The starting design was a nanobody of 125 residues, modelled against an AlpA family phage regulatory protein from an unclassified Luteibacter. It lay across the target's strands and neighbouring loops, using all three of its CDR loops and part of its framework.

The target sequence, which may be one domain of the protein, was: MAAANDDSMWNADAVAAFLGGVSRRHFLERIACKPGFPTPYQLSRKVKLWYPSEVKDWVKRNRINQAA

The nanobody began as: QVQLQESGGGLVQAGGSLRLSCAASGRIDSNAIMGWFRKAPGKEREFVAAISWSGGSTYYADSVKGRFAFSRDNAKNTVYLQMNSLKPEDTAVYYCVAVSRTRRPGGPYELYHYWGQGTQVTVSS

Predicted structure:
């Protein structure tokens, strides 16, 4: 496991991996646009960062068949 | 709203170290991210490092991982970039940025970028 402790923010590749191993392109084009998905901190055209906690919270709120 | 002042740049020999500072005047939102970018002659401005203002979470460009360390001092409204094992290719003007994520009532989140004026780092062989 990469240094995925609380001291790191996630880039698009890391978010895509968390979401079940979807491609970076699929994440950016199909998932990141969904209602309530956390707005990234876009530091430049090429650098977008997310807080892992915000992504995890979104997943919990938006799964059709949520686990308890 | 926030104004950023970089300092700590200068001339250093390869293998040496410098510490850049970026002092903010005005309010930094608790959810802001601070960052460093650099611009070398003939190259596009490139990302160097980011740190979350409240949590201290970091993120580094591959070219600087293990050599640069980004830290913040919330009480002094200041962030620091410790640059070690400097190489001639690190020569650039280094810019501090603050990125706020905000929204008006009923509106979408918007990003605001606040840039410093830059500090020159020159690494001689």
């Amino acid at each position: 496991m990469a240094a995925a402790n609380d001291d790191s923010m996630w880039n698009a590749d890391a978010v895509a991996a968390f979401l079940g191993g979807v491609s970076r392109r699929h994440f950016l084009e199909r998932i990141a646009c969904k209602p309530g998905f956390p707005t990234p901190y876009q530091l430049s055209r090429k650098v977008k960062l997310w807080y892992p906690s915000e992504v995890k919270d979104w997943v919990k709120r938006n799964r059709i068949n949520q686990a308890a | 709203q926030v104004q950023l002042q970089e300092s700590g740049g200068g001339l250093v020999q390869a293998g040496g170290s410098l510490r850049l500072s970026c002092a903010a005047s005005g309010r930094i939102d608790s959810n802001a991210i601070m960052g460093w970018f650099r611009k070398a002659p003939g190259k596009e401005r490139e990302f160097v490092a980011a740190i979350s203002w409240s949590g201290g979470s970091t993120y580094y460009a591959d070219s600087v991982k293990g050599r640069f360390a980004f830290s913040r001092d919330n009480a002094k409204n200041t962030v620091y970039l410790q640059m070690n094992s400097l190489k001639p290719e690190d020569t650039a003007v280094y810019y501090c940025v603050a990125v706020s994520r905000t929204r008006r009532p009923g509106g979408p989140y918007e990003l605001y970028h606040y840039w410093g004026q830059g500090t020159q780092v020159t690494v001689s062989s």

Every structure and every effect on binding described here was predicted by computer, and none was measured. Residues are numbered sequentially along each chain, not by an antibody scheme.

In CDR1, the binder's Ile33 rested on the target's Met9, Tyr41 and Tyr51, while framework Phe37 and Phe47 covered target Leu43, Ser44 and Val47. CDR2 faced target Asp6, Ser8, Asn11, Leu49 and Tyr51, and CDR3 ran along the stretch from Thr39 to Leu43. Each mutant was made from the best design so far, the baseline, and compared with it.

We began in CDR3, with binder valine 99 to tyrosine. The valine had packed against the target's Leu43. This mutation was computed to be unfavorable. The tyrosine reached both Tyr41 and Leu43 and hydrogen-bonded to the Leu43 backbone. New bonds also appeared nearby, but binder Arg101 lost its packing on target Thr39, and binder His113 its bond to the Gln42 backbone. The ring probably made its contacts at the expense of the rest of the loop.

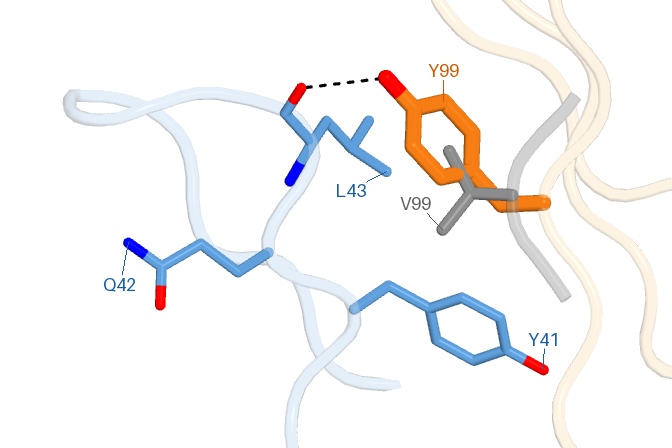
Valine 99 to tyrosine is shown beside target Tyr41, Gln42 and Leu43, with the old side chain gray, the new one orange and target residues blue. These views use one predicted model apiece and draw its polar contacts as dashes; a bond that most other predictions lack is treated as absent in the text.

Next came binder alanine 50 to tryptophan, in CDR2, where the methyl group had only grazed the target's Met9, Leu43 and Leu49. The mutant was far inferior by the score. The tryptophan packed on Met9 and Leu49, but the nanobody shifted. Binder Ile33 and Ser52 left target Tyr51, and binder Ser57 lost its bond to Asp6. Apparently there was too little room for an indole.

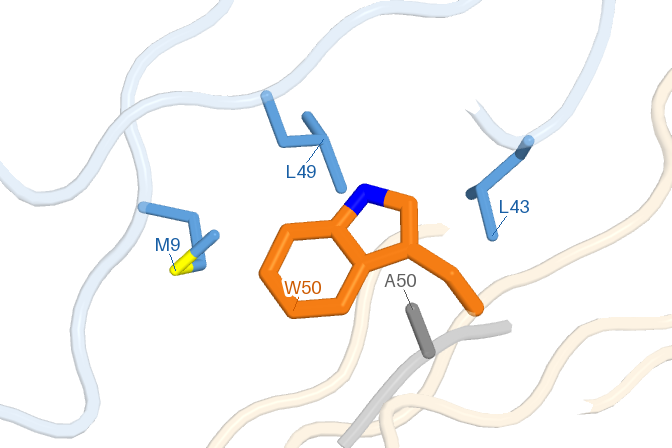
Alanine 50 to tryptophan is shown with target Met9, Leu43 and Leu49.

At the same lightly touching position, we tried alanine 50 to tyrosine. It was predicted to be severely damaging. No reliable binding arrangement emerged, so its contacts could not be read. Together with the tryptophan, this suggested that sparse contacts need not mean space for a ring.

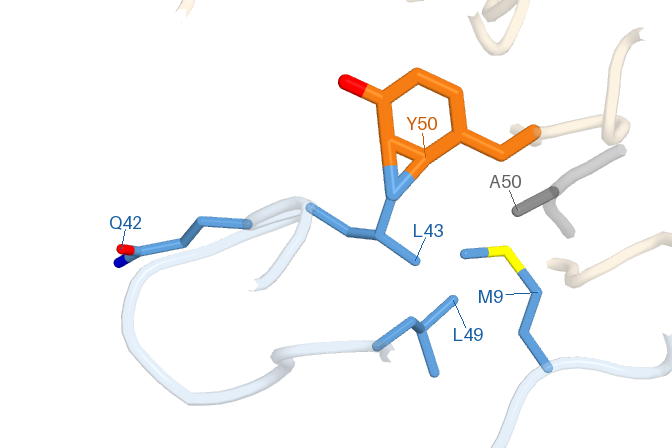
Alanine 50 to tyrosine is shown with target Met9, Gln42, Leu43 and Leu49.

Further along CDR2 was binder glycine 55 to arginine. The glycine had made no lasting contact with the target. This change was predicted to be advantageous, and it entered the baseline. The arginine formed salt bridges with target Asp6 and Glu54, hydrogen-bonded to Ser53 and lay against Tyr51. Binder Ser52 also gained a hydrogen bond to Tyr51, and binder Thr58 and Tyr59 engaged Met9. A long side chain seemed to reach surface that glycine had left unused.

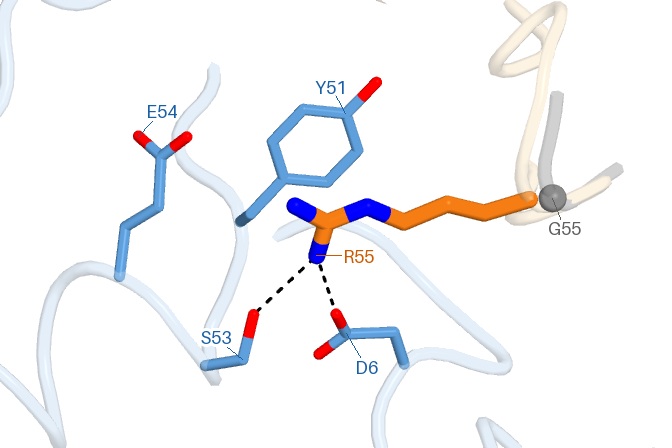
Glycine 55 to arginine is shown with target Asp6, Tyr51, Ser53 and Glu54.

Binder serine 52 to leucine replaced a residue that both packed on the target's Tyr51 and hydrogen-bonded to it. The computed effect was strongly unfavorable. The complex could not be placed with confidence. Leucine has no hydroxyl and is considerably bulkier, and either difference could have mattered so close to that ring.

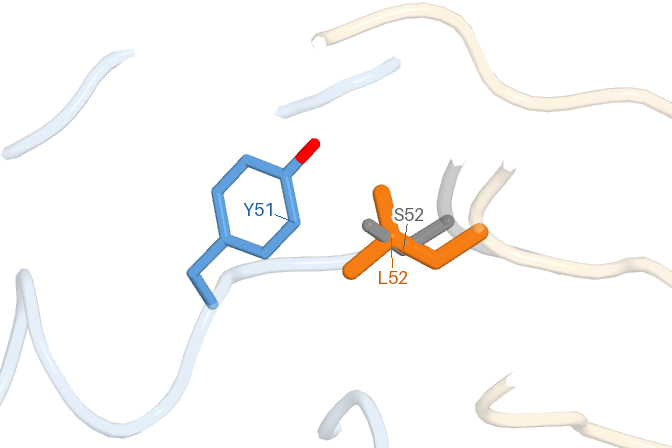
Serine 52 to leucine is shown with target Tyr51.

Then we took binder serine 57 to glycine. The serine had touched target Asp6 and Ser8 and hydrogen-bonded to the Asp6 backbone. The mutation was predicted to be tolerated, with no real change, and the baseline kept serine. Glycine bonded to Asp6 through its own backbone, which may explain why the side chain was dispensable.

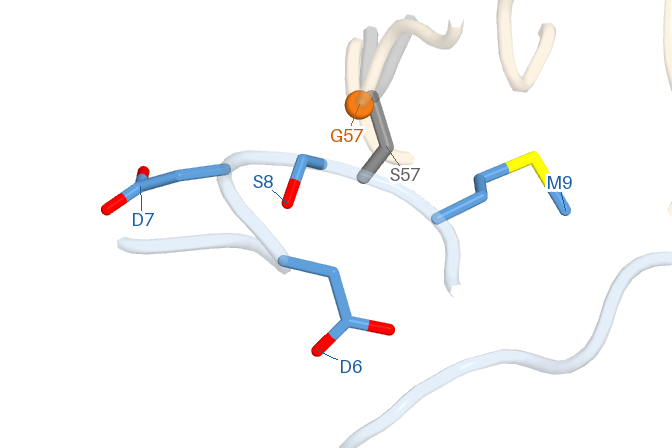
Serine 57 to glycine is shown with target Asp6, Asp7, Ser8 and Met9.

Binder arginine 55 to tyrosine altered the residue that bridged target Asp6 and Glu54, bonded to Ser53 and rested on Tyr51. By the score, the two designs were about level, so arginine stayed. The tyrosine retained only the packing on Tyr51. Covering that ring may therefore have mattered more than the exposed salt bridges, which must compete with water.

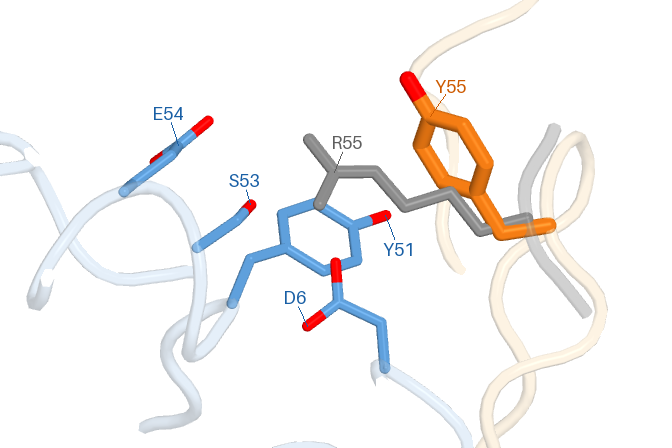
Arginine 55 to tyrosine is shown with target Asp6, Tyr51, Ser53 and Glu54.

We returned to the binder's hydroxyl against target Tyr51, with serine 52 to aspartate. This mutant was inferior by the score. Aspartate preserved both the packing and the hydrogen bond, and binder Ser57 gained a bond to the Asp7 backbone. However, binder Arg55 let go of target Asp6, Ser53 and Glu54. A carboxylate near this acidic patch may have been repelled, or may have diverted the arginine.

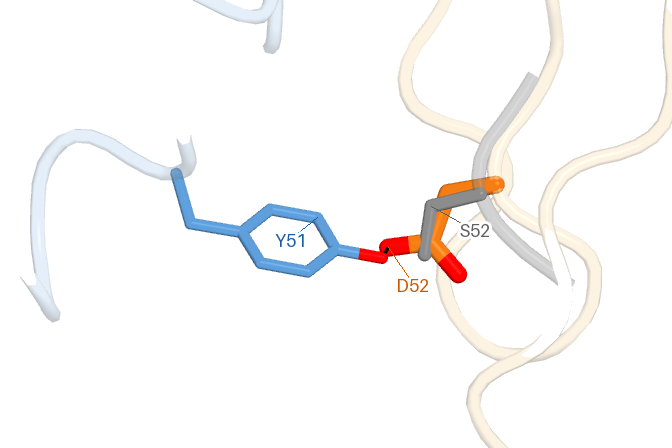
Serine 52 to aspartate is shown with target Tyr51.

In CDR1, binder isoleucine 33 to valine trimmed one carbon from the side chain lying on target Met9, Tyr41 and Tyr51. The result was computed to be favorable, and valine was carried forward. It kept Met9 and Tyr41 and exchanged Tyr51 for Leu43, while binder Leu111 came off Tyr41. The smaller residue perhaps seated more comfortably in this hydrophobic patch, though the contacts alone did not explain the gain.

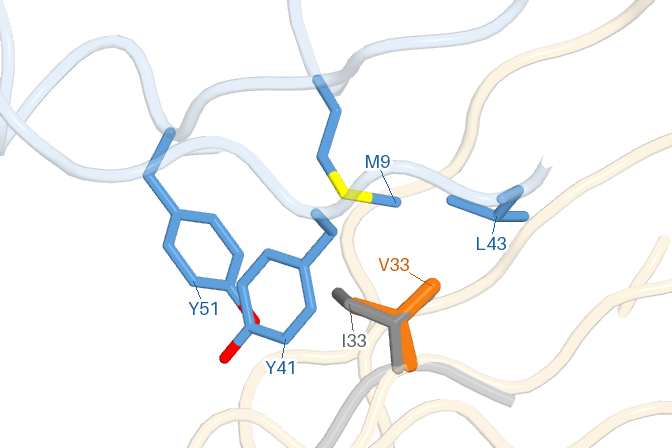
Isoleucine 33 to valine is shown with target Met9, Tyr41, Leu43 and Tyr51.

The next mutant combined binder arginine 55 to glycine, threonine 102 to valine and leucine 111 to asparagine. Arg55 had held target Tyr51 and its polar neighbours, Thr102 had no stable partner, and Leu111 had touched target Gln42. The combination was predicted to be damaging. Asn111 hydrogen-bonded to the backbone of Pro40 and Gln42, but neither Gly55 nor Val102 engaged the target, and binder Ser52 lost its bond to Tyr51. Undoing the earlier gain at 55 was a plausible cause, although the other two changes could have contributed.

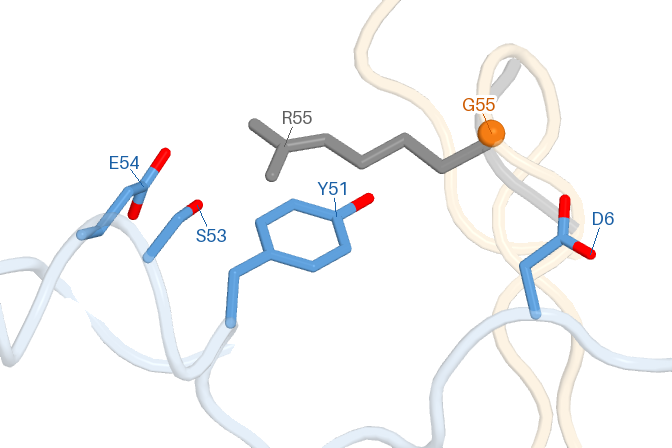
Arginine 55 to glycine is shown with target Asp6, Tyr51, Ser53 and Glu54.

Another mutant carried binder alanine 50 to proline, serine 57 to alanine and arginine 101 to tyrosine. Ala50 had brushed target Met9, Leu43 and Leu49, and Ser57 had bonded to the Asp6 backbone. Arg101 had packed on Thr39 and Tyr41, bonded to the Thr39 backbone and paired with Glu54. The set proved far inferior by the score. Pro50 touched Leu49, and Ala57 touched Asp7 and Ser8 without the Asp6 bond. Tyr101 lay along Thr39, Pro40 and Tyr41 and bonded to the Pro40 backbone, with no salt bridge. Proline may have distorted the binder's strand, but no single mutation could be blamed.

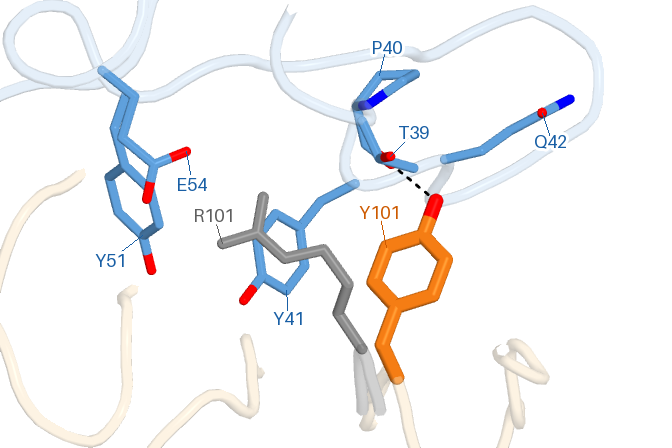
Arginine 101 to tyrosine is shown with target Thr39, Pro40, Tyr41, Gln42, Tyr51 and Glu54.

Within CDR3, we combined binder arginine 101 to lysine, proline 108 to glycine and leucine 111 to glutamine. Arg101 had engaged target Thr39, Tyr41 and Glu54, Pro108 had made no consistent contact, and Leu111 had rested on Gln42. Together these were predicted to be advantageous, and all three joined the baseline. Lysine kept the Thr39 backbone bond and Tyr41 packing, though not the salt bridge, and Gly108 stayed clear of the target. Gln111 bonded to the backbone of Pro40 and Gln42 and packed on Tyr41. An amide suits such exposed backbone, but asparagine had made similar bonds in an inferior mutant, so the credit belonged to the set.

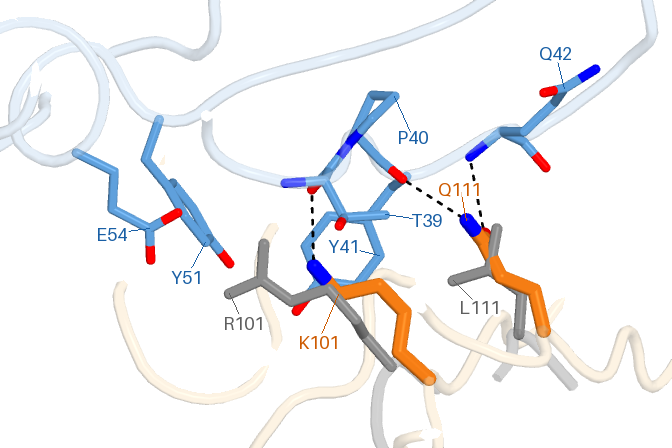
Arginine 101 to lysine and leucine 111 to glutamine are shown with target Thr39, Pro40, Tyr41, Gln42, Tyr51 and Glu54.

On this baseline we repeated binder serine 52 to aspartate, the serine still packed against and bonded to target Tyr51. The mutation was computed to be unfavorable here too. The Tyr51 contacts survived, but binder Arg55 lost its salt bridges, and binder Ser57 moved its bond from Asp6 to Asp7. Since tyrosine at 55 had managed without those bridges, the cost probably included the added charge itself or a wider disturbance of CDR2.

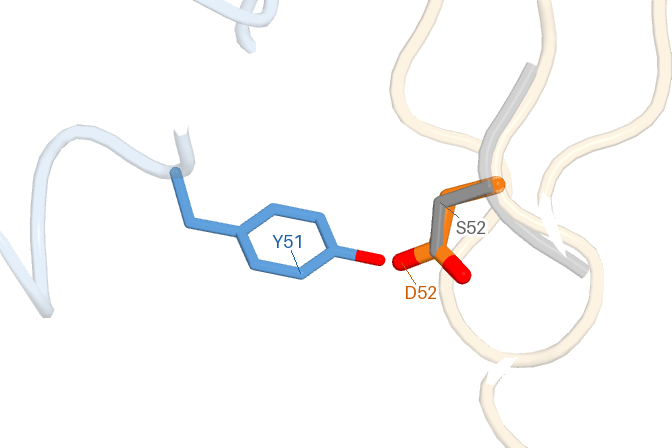
Serine 52 to aspartate is shown on the updated baseline with target Tyr51.

We then made binder asparagine 31 to tryptophan, arginine 55 to serine and tyrosine 59 to serine together. Asn31 had bonded through its backbone to target Tyr41, and Arg55 had contacted Asp6, Tyr51, Ser53 and Glu54. Tyr59 had covered Met9, Asn11 and Leu49 and bonded to Asn11. This mutant was inferior by the score. Trp31 simply kept the backbone bond, Ser55 scarcely reached Tyr51, and Ser59 retained only Leu49. Binder Val99 and His113 picked up Leu43, but that seemingly did not offset the thinner CDR2 surface. The separate effects remained unknown.

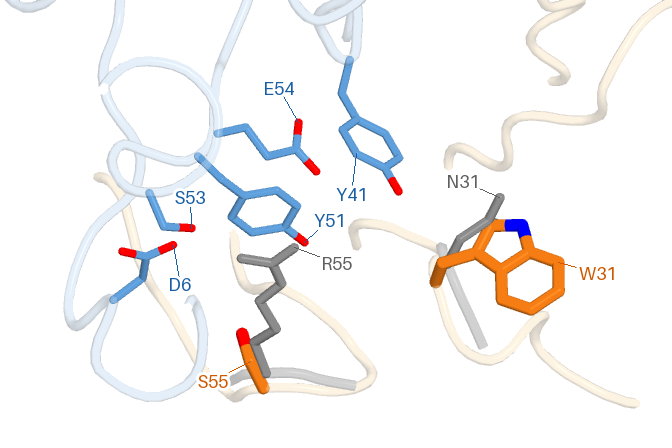
Arginine 55 to serine and asparagine 31 to tryptophan are shown with target Asp6, Tyr41, Tyr51, Ser53 and Glu54.

Binder tyrosine 59 to histidine changed the ring lying over target Met9, Asn11 and Leu49. Its predicted effect was essentially neutral, and tyrosine remained. Histidine packed on Asn11 and Leu49 and bonded to the Met9 backbone in place of Asn11. A smaller polar ring could apparently do much the same job.

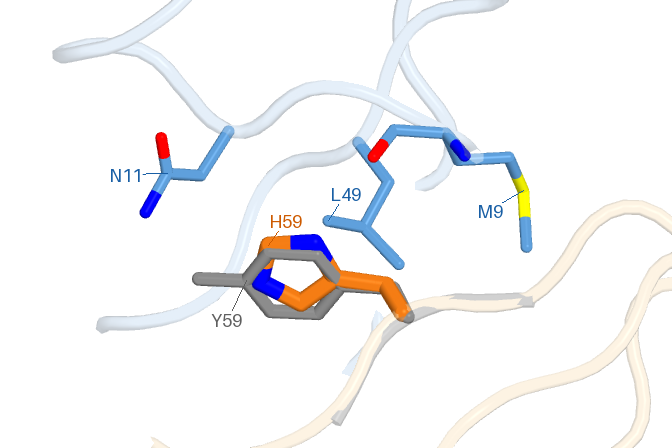
Tyrosine 59 to histidine is shown with target Met9, Asn11 and Leu49.

With binder serine 57 to arginine, we lengthened the residue touching target Asp6 and Ser8. This was predicted to be damaging. The arginine kept the Asp6 backbone bond and spread onto Asp7 and Tyr51. Meanwhile binder Ser52 lost its bond to Tyr51, and binder Arg55 its salt bridge to Asp6. The newcomer probably crowded neighbours that already served that surface.

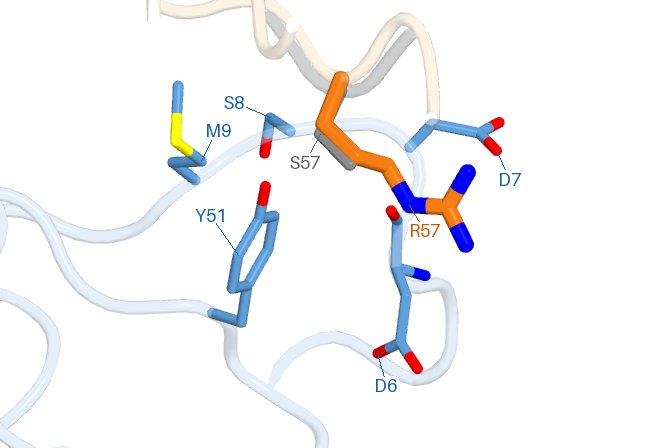
Serine 57 to arginine is shown with target Asp6, Asp7, Ser8, Met9 and Tyr51.

The best design therefore carried isoleucine 33 to valine, glycine 55 to arginine, arginine 101 to lysine, proline 108 to glycine and leucine 111 to glutamine. It was far superior to the start by the score, and its interface was predicted with confidence.

Its sequence was: QVQLQESGGGLVQAGGSLRLSCAASGRIDSNAVMGWFRKAPGKEREFVAAISWSRGSTYYADSVKGRFAFSRDNAKNTVYLQMNSLKPEDTAVYYCVAVSKTRRPGGGYEQYHYWGQGTQVTVSS

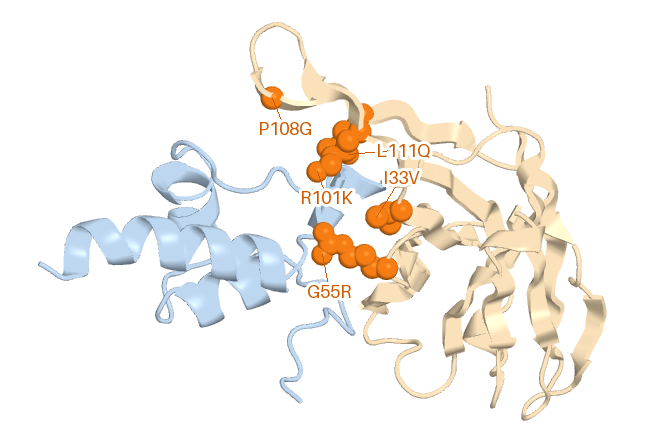
The final complex is shown with the target pale blue, the binder pale orange and the side chains that differ from the start as orange spheres.

So what did this target want from a binder? Over its hydrophobic Met9, Tyr41 and Leu43, the predictions favored a compact valine at binder position 33, flanked by framework Phe37 and Phe47, which were never varied. Around target Tyr51 they favored a small, neutral serine at 52 and a large side chain, arginine or tyrosine, at 55. Position 57 did well with serine or glycine, and 59 with a polar ring over target Asn11 and Leu49. Along the target backbone from Thr39 to Gln42, they favored hydrogen-bonding partners: the unvaried His113, and Lys101 and Gln111, whose advantage was seen only together with Gly108.

The predictions argued against aromatic bulk at binder positions 50 and 99, leucine or aspartate at 52, and arginine at 57. On this surface, a side chain's extra contacts tended not to help when they cost its neighbours theirs.